Student: How does this 82-residue minibinder sit on its target, the lactose/cellobiose-specific IIA subunit of a Coriobacteriales PTS system?

Target: MDDMNKIEMACFEIIANVGSARSCFIEAIDLAGEGKIEEAEARVAEGEQFFLTGHAKHGEMIAQEAGGEHIDPSIILIHAEDQLMSAETFKILAGKFIDLAKKNA

Starting design: SSDAEEAERAFIEFHKGQTLSNLDIMLRLLDALDNPAFDDVKAALRQSKRDLETFEGDAGHKRALMRNLSNTRAARDSPEAN

Computed backbone of the complex, before any changes:
């Protein structure tokens, strides 16, 4: 696989994993709004596993750049970064809604 | 246009749609928290949404996505989010 295909595959792996994480965090927010605090916490933990996988792939891509391989700033790279940050933001929001649900219990 | 250019435009439109969906959901959730401490964050995310909806061409979409990335990082790192 040439260098561009490796970078694109890494970006797609990031996007897939953080997309799964995002879905878990959004469902956790819905569960917290329903008062199902333990279920919401379990979905956050599941989402965290997907997020860590995507984050690890991102770290590998950054290490590859530091190792002398050039990564051209393409739309797929920008989108992978955007999706990673969005998933992390949804994780933070899930925590805020779970905290709110706990205070109102 | 070439097949490669058509594929890139479709890819950009797909990702633009996903980014806009994320922004809509984030803004809805921030509104539901109803905390004035997030007003600046909400304003920044609304500007990102406007940028993505109004910028045209491949370069314009890339610029809007880069600005959105900067705004999303600022939201994540804000004292209110932590």
């Amino acid at each position: 696989m040439d260098d561009m295909n490796k970078i694109e595959m890494a970006c797609f792996e990031i996007i897939a994993n953080v997309g799964s994480a995002r879905s878990c965090f959004i469902e956790a927010i819905d569960l917290a709004g329903e008062g199902k605090i333990e279920e919401a916490e379990a979905r956050v933990a599941e989402g965290e596993q997907f997020f860590l996988t995507g984050h690890a792939k991102h770290g590998e891509m950054i290490a590859q750049e530091a190792g002398g391989e050039h990564i051209d700033p393409s739309i797929i790279l920008i989108h992978a970064e955007d999706q990673l940050m969005s998933a992390e933001t949804f994780k933070i929001l899930a925590g805020k809604f779970i905290d709110l649900a706990k205070k109102n219990a | 246009s070439s097949d490669a250019e058509e594929a890139e435009r479709a890819f950009i439109e797909f990702h633009k749609g996903q980014t806009l969906s994320n922004l809509d959901i984030m803004l809805r959730l921030l509104d539901a928290l109803d905390n004035p401490a997030f007003d600046d964050v909400k304003a920044a995310l609304r500007q990102s949404k406007r940028d993505l909806e109004t910028f045209e061409g491949d370069a314009g979409h890339k610029r809007a996505l880069m600005r959105n990335l900067s705004n999303t990082r600022a939201a994540r790192d804000s004292p209110e989010a932590n």

Tutor: Its first and third helices lie against a mostly helical surface. Helix 1 runs from target F12 and I75, across a polar patch around target H79 and D82, to target F90 and F97. Helix 3 follows target I78, M85 and I92. All structures and binding effects here are computed, not measured.

Student: In binder helix 1, N22 hydrogen-bonds to target R22 and touches F90, while M26 covers target S86, T89 and F90. What does N22Q/M26Y do?

Tutor: It is predicted to weaken binding greatly, and no reliable pose emerges. Both side chains grow, so crowding is plausible, but neither mutation can be blamed alone.

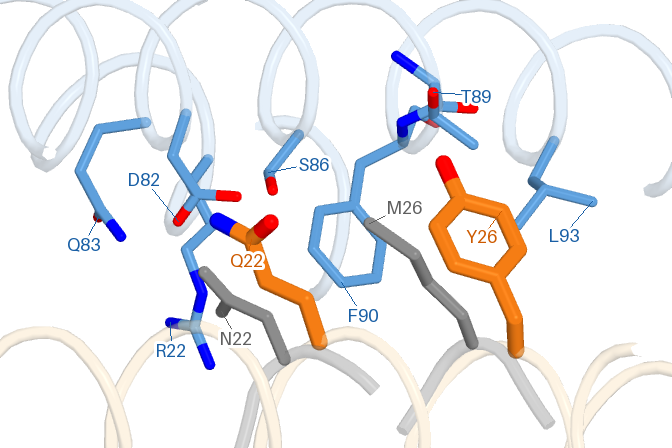
N22Q/M26Y on the earlier pose near target R22, S86 and F90, with old side chains gray, new ones orange and target residues blue. Only one of the repeated predictions is pictured each time, with dashes for its possible hydrogen bonds; only those that persist from model to model count as bonds in the text.

Student: Binder T19 hydrogen-bonds to target D82, and L69, in helix 3, lies against target E81 and D82. What about T19I/L69I?

Tutor: Computed binding goes down sharply, leaving the placement uncertain. Losing the threonine hydroxyl may matter, as may branching closer to the backbone at 69.

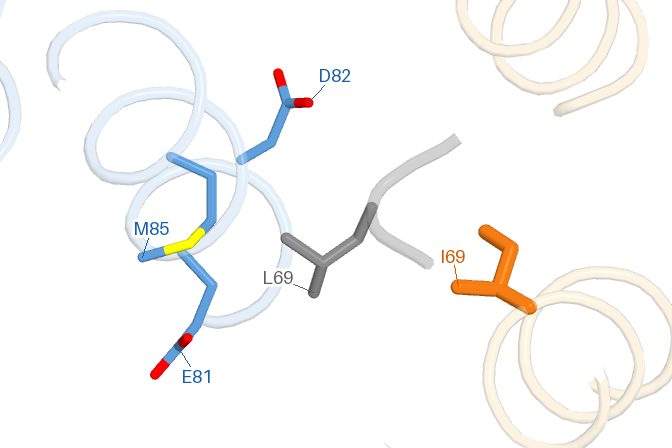
L69I on the earlier pose, beside target E81, D82 and M85.

Student: And I25F, where binder helix 1 meets target F90?

Tutor: The calculation strongly disfavors it and settles on no clear complex. The ring may be too bulky for the space isoleucine fills.

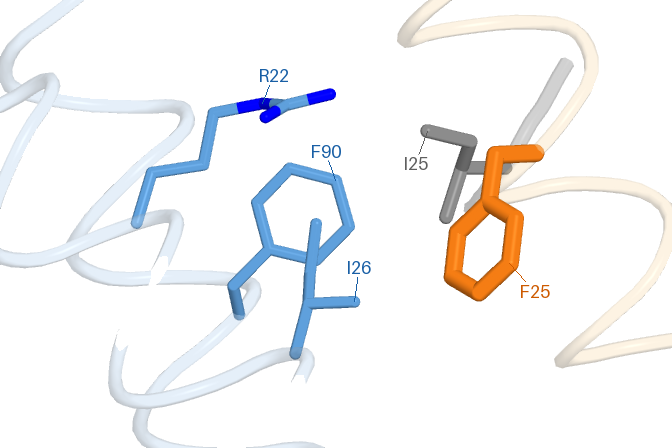
I25F on the earlier pose, near target R22, I26 and F90.

Student: One turn along, binder L29 nestles among target I29, F90, L93 and F97. How does L29K fare?

Tutor: Predicted binding is far weaker, with no dependable pose. Burying a charge among those nonpolar side chains is probably costly.

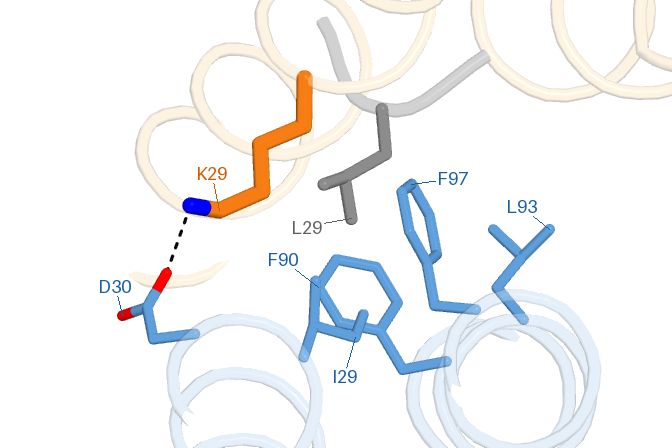
L29K among target I29, F90, L93 and F97.

Student: Binder N68, in helix 3, hydrogen-bonds to target D82. What happens with N68Q?

Tutor: It is expected to reduce affinity greatly, and its contacts are uncertain. Glutamine keeps the amide but adds a carbon, which suggests that reach matters here.

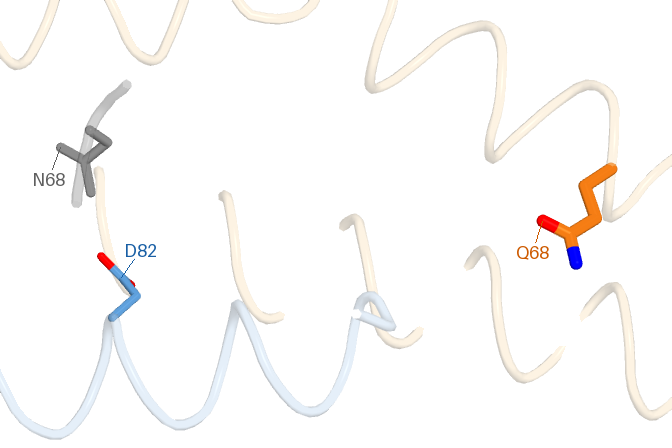
N68Q on the earlier pose, beside target D82.

Student: What about L33Y, where the end of binder helix 1 rests on target K96 and F97?

Tutor: Computed binding goes far down, without a convincing arrangement of the chains. Tyrosine may not fit where leucine does.

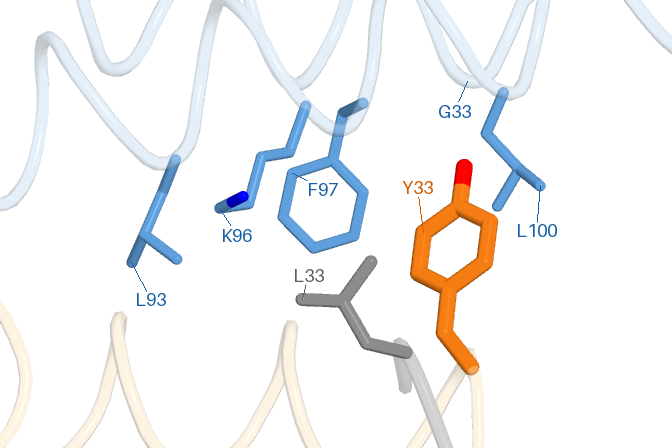
L33Y near target K96, F97 and L100.

Student: And L29R, replacing the binder leucine among target I29, F90, L93 and F97?

Tutor: This variant is heavily disfavored by the calculation and cannot be placed reliably. As with lysine, a long, charged side chain seems unsuited to the hydrophobic pocket.

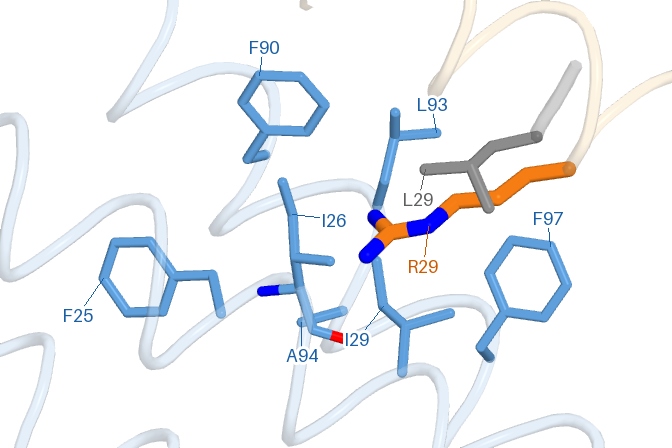
L29R on the earlier pose, among target I29, F90, L93 and F97.

Student: Binder D58, in helix 3, has no lasting target contact. What does D58P do?

Tutor: It is predicted to strengthen binding, giving the best design so far. P58 makes no steady contact either, but binder K62 gains a hydrogen bond to the backbone of target P73. Proline may steady the start of the helix, an indirect effect.

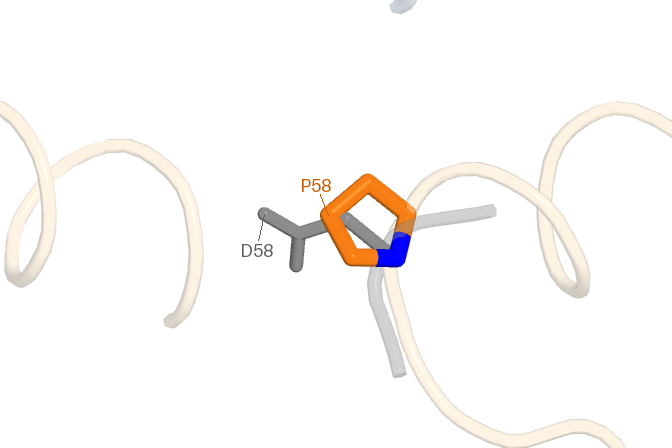
D58P, with no target residue close enough to draw.

Student: From there, what about P58M/L69K? Binder P58 is off the interface, and L69 touches target E81, D82 and M85.

Tutor: Predicted binding is much weaker, with no trustworthy pose, so P58 and L69 stay. Despite the acidic neighbors, lysine may pack poorly, or losing proline may hurt.

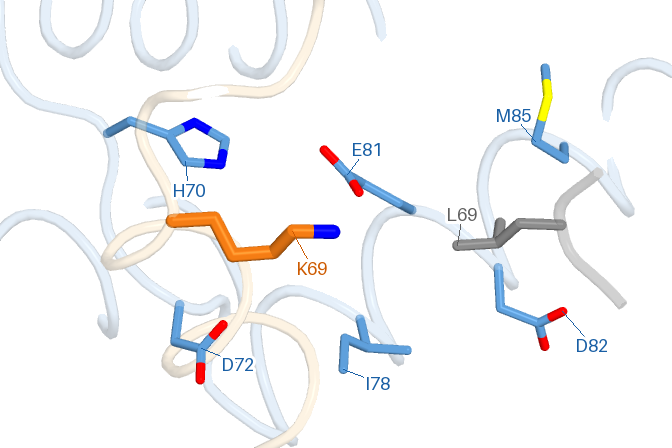
L69K on the earlier pose, near target E81, D82 and M85.

Student: Binder H15, in helix 1, hydrogen-bonds to target H79 and touches D82. In helix 3, R76 contacts target M85 and I92 and forms a salt bridge with E88. How does H15A/R76K fare?

Tutor: The calculation favors it, and both mutations join the best design so far. A15 touches target H79 without the hydrogen bond, while K76 keeps arginine's contacts, salt bridge included. Alanine might relieve crowding or stabilize the helix, but the contacts don't explain the gain or say which mutation supplies it.

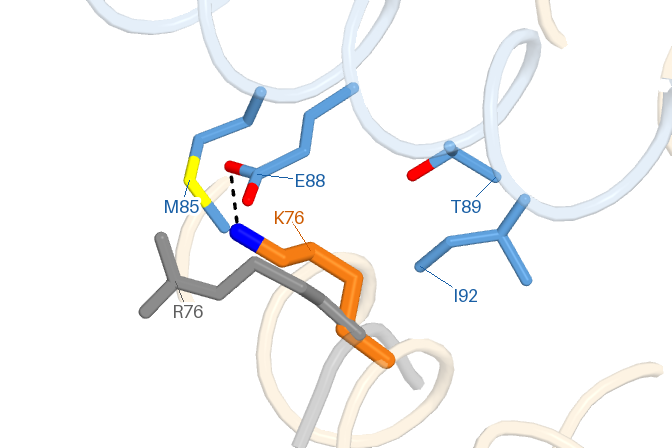
R76K beside target M85, E88 and I92.

Student: What about L69H alone, at the binder leucine lying against target E81 and D82?

Tutor: It is predicted to weaken binding severely, leaving the pose unresolved. A rigid, polar ring probably cannot reproduce leucine's fit. The earlier paired mutations at 69 are consistent with a preference for leucine.

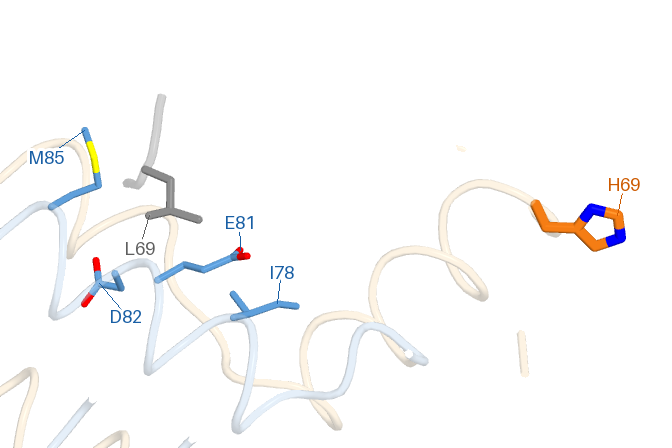
L69H on the earlier pose, near target I78, E81, D82 and M85.

Student: Binder N22 hydrogen-bonds to target R22 and touches S86 and F90, while L29 sits among target I29, F90, L93 and F97. What does N22Q/L29I do?

Tutor: Computed binding goes down steeply, and no clear pose remains. Both variants containing N22Q fare badly, casting suspicion on the longer amide, but neither isolates it.

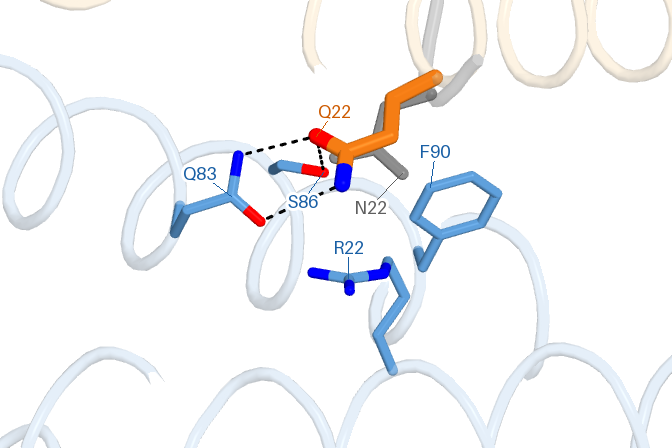
N22Q near target R22, Q83, S86 and F90.

Student: And binder L29V, in that same pocket?

Tutor: Predicted binding is weaker. Valine still reaches target I29, L93 and F97 but loses F90, although binder F38 picks up target K96. The pocket appears to need leucine's length as well as its nonpolar character.

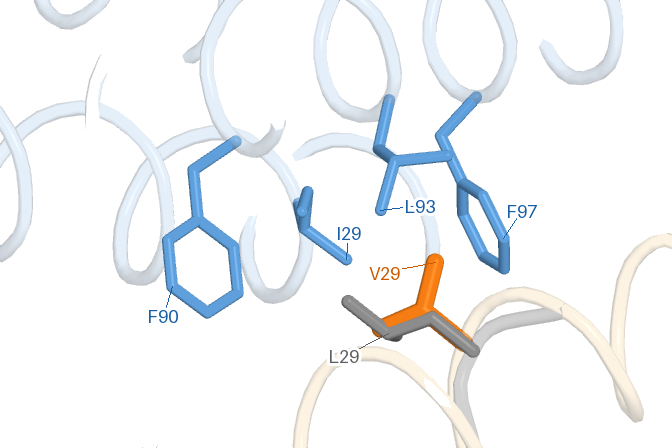
L29V with target I29, F90, L93 and F97.

Student: Binder Q18, in helix 1, hydrogen-bonds to target H79, and R73, in helix 3, leans on target M85. What about Q18M/R73V?

Tutor: It is expected to reduce affinity substantially. M18 only grazes target H79 and Q83, V73 has no steady contact, and binder K62 loses its bond to target P73. Losses on both helices may add up.

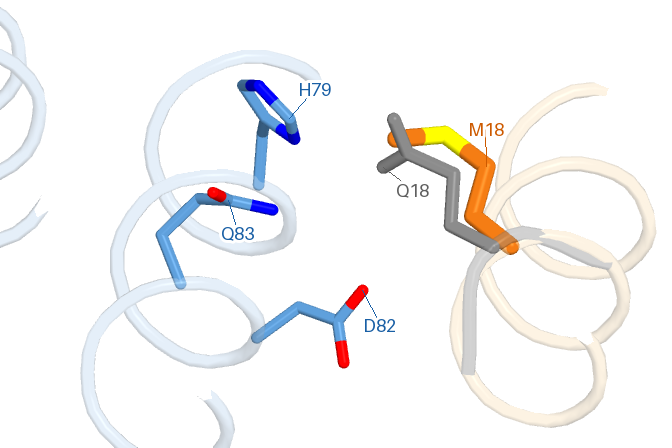
Q18M near target H79, D82 and Q83, with the old binder laid onto the new pose.

Student: Binder A15 touches target H79, and L33 meets target K96 and F97. How does A15K/L33I do?

Tutor: The calculation strongly disfavors it, with no credible placement. Lysine may crowd target H79, or isoleucine may fit poorly at 33.

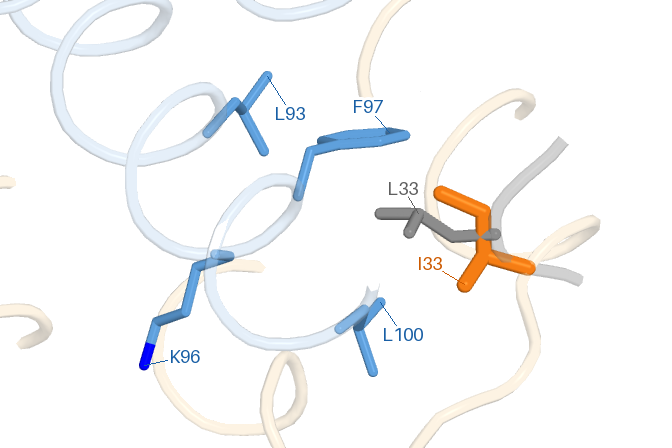
L33I near target L93, K96, F97 and L100.

Student: What about M26S, where the binder's methionine spans target S86, T89 and F90?

Tutor: Computed binding goes down. Serine just brushes target T89, F90 and L93, probably leaving a gap that a new packing contact between binder T19 and target D82 cannot offset.

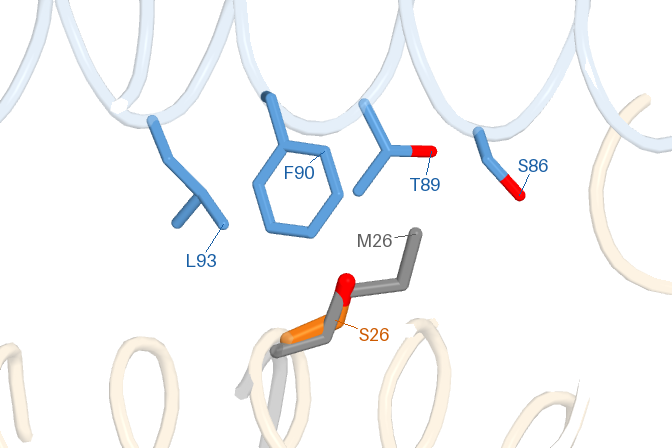
M26S beside target S86, T89, F90 and L93.

Student: Binder P79, at the end of helix 3, makes no consistent target contact. What does P79L do?

Tutor: It is expected to enhance affinity greatly, and this becomes the best design so far. L79 lies against target L93 and K96, with a backbone hydrogen bond to K96. New hydrogen bonds also link binder S21 to target R22 and binder N22 to target Q83, while binder L69 trades packing against target D82 for a backbone hydrogen bond. Binder T19 loses its bond to target D82, and binder L30 leaves target L93. Leucine probably adds hydrophobic coverage, and removing proline may let the helix end settle differently.

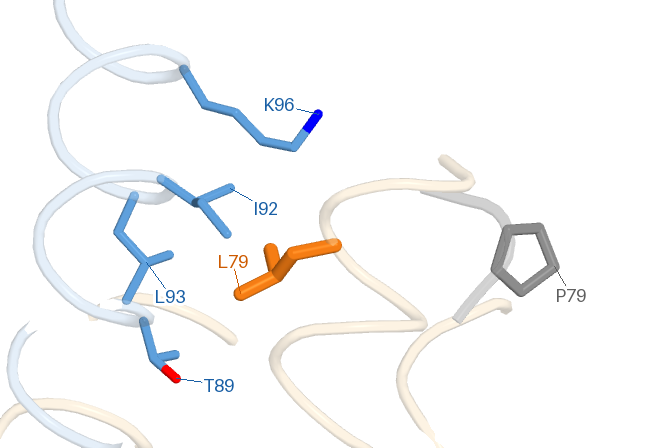
P79L near target I92, L93 and K96, with the old binder laid onto the new pose.

Student: With that carried forward, what about F11I? Binder F11, in helix 1, contacts target F12, I75, I76 and H79.

Tutor: Predicted binding is about the same, so F11 stays. Isoleucine keeps only target I75 and I76, but binder F14 now reaches target I15 and binder K62 touches target S74, perhaps compensating.

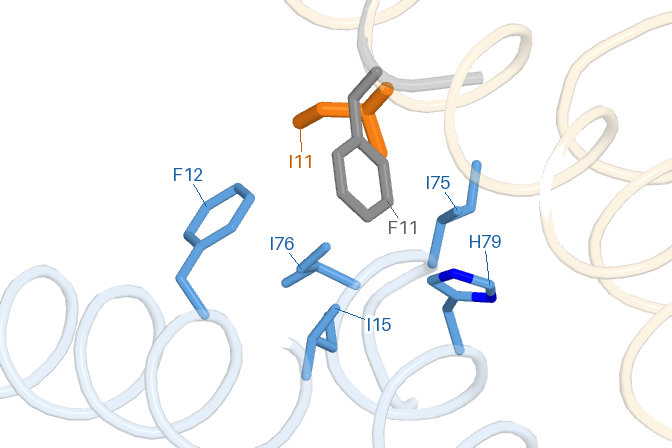
F11I among target F12, I75, I76 and H79.

Student: Binder S21, in helix 1, hydrogen-bonds to target R22, while K62 bonds to the backbone of target P73 and touches I75 and I78. What happens with S21E/K62E?

Tutor: Computed binding is essentially unchanged, and neither mutation is kept. E21 forms a salt bridge with target R22. E62 loses the backbone bond but still touches target I75 and I78, and binder H61 gains contact with target I75. Gains and losses may cancel.

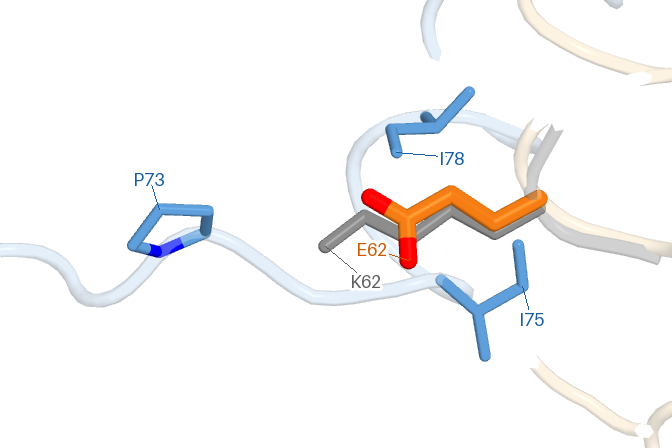
K62E beside target P73, I75 and I78.

Student: Which design ranks best overall?

Tutor: The one carrying H15A/D58P/R76K/P79L. Its predicted binding is far stronger than the starting design's, and its interface is modelled with confidence.

Final design: SSDAEEAERAFIEFAKGQTLSNLDIMLRLLDALDNPAFDDVKAALRQSKRDLETFEGPAGHKRALMRNLSNTRAAKDSLEAN

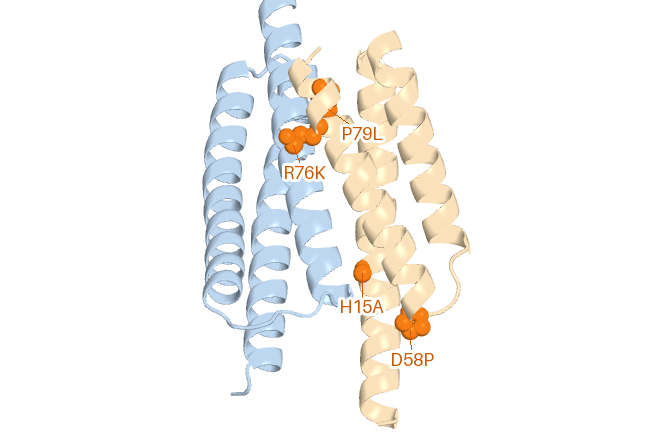
The whole final complex, with the target pale blue, the binder pale orange and side chains that differ from the start as orange spheres.

Student: What does this target want from a binder?

Tutor: The predictions favor closely fitted nonpolar side chains over target F90, L93 and F97: isoleucine at binder position 25, methionine at 26, and leucine at 29, 33 and 79. Leucine is also preferred at binder 69, beside target E81 and M85.

In the polar middle, the favored design uses binder Q18 to hydrogen-bond to target H79, S21 and N22 to reach target R22, and the short amide of N68 to meet target D82. Proline at binder 58 seems to help from outside the interface, while A15 and K76 are supported only as a pair. Binder position 11 tolerates isoleucine, and 21 and 62 tolerate glutamate together.

The predictions argue against aromatic rings at binder 25 or 33, positive charge at 29, shrinking 26 or 29, lengthening 68, and histidine at 69.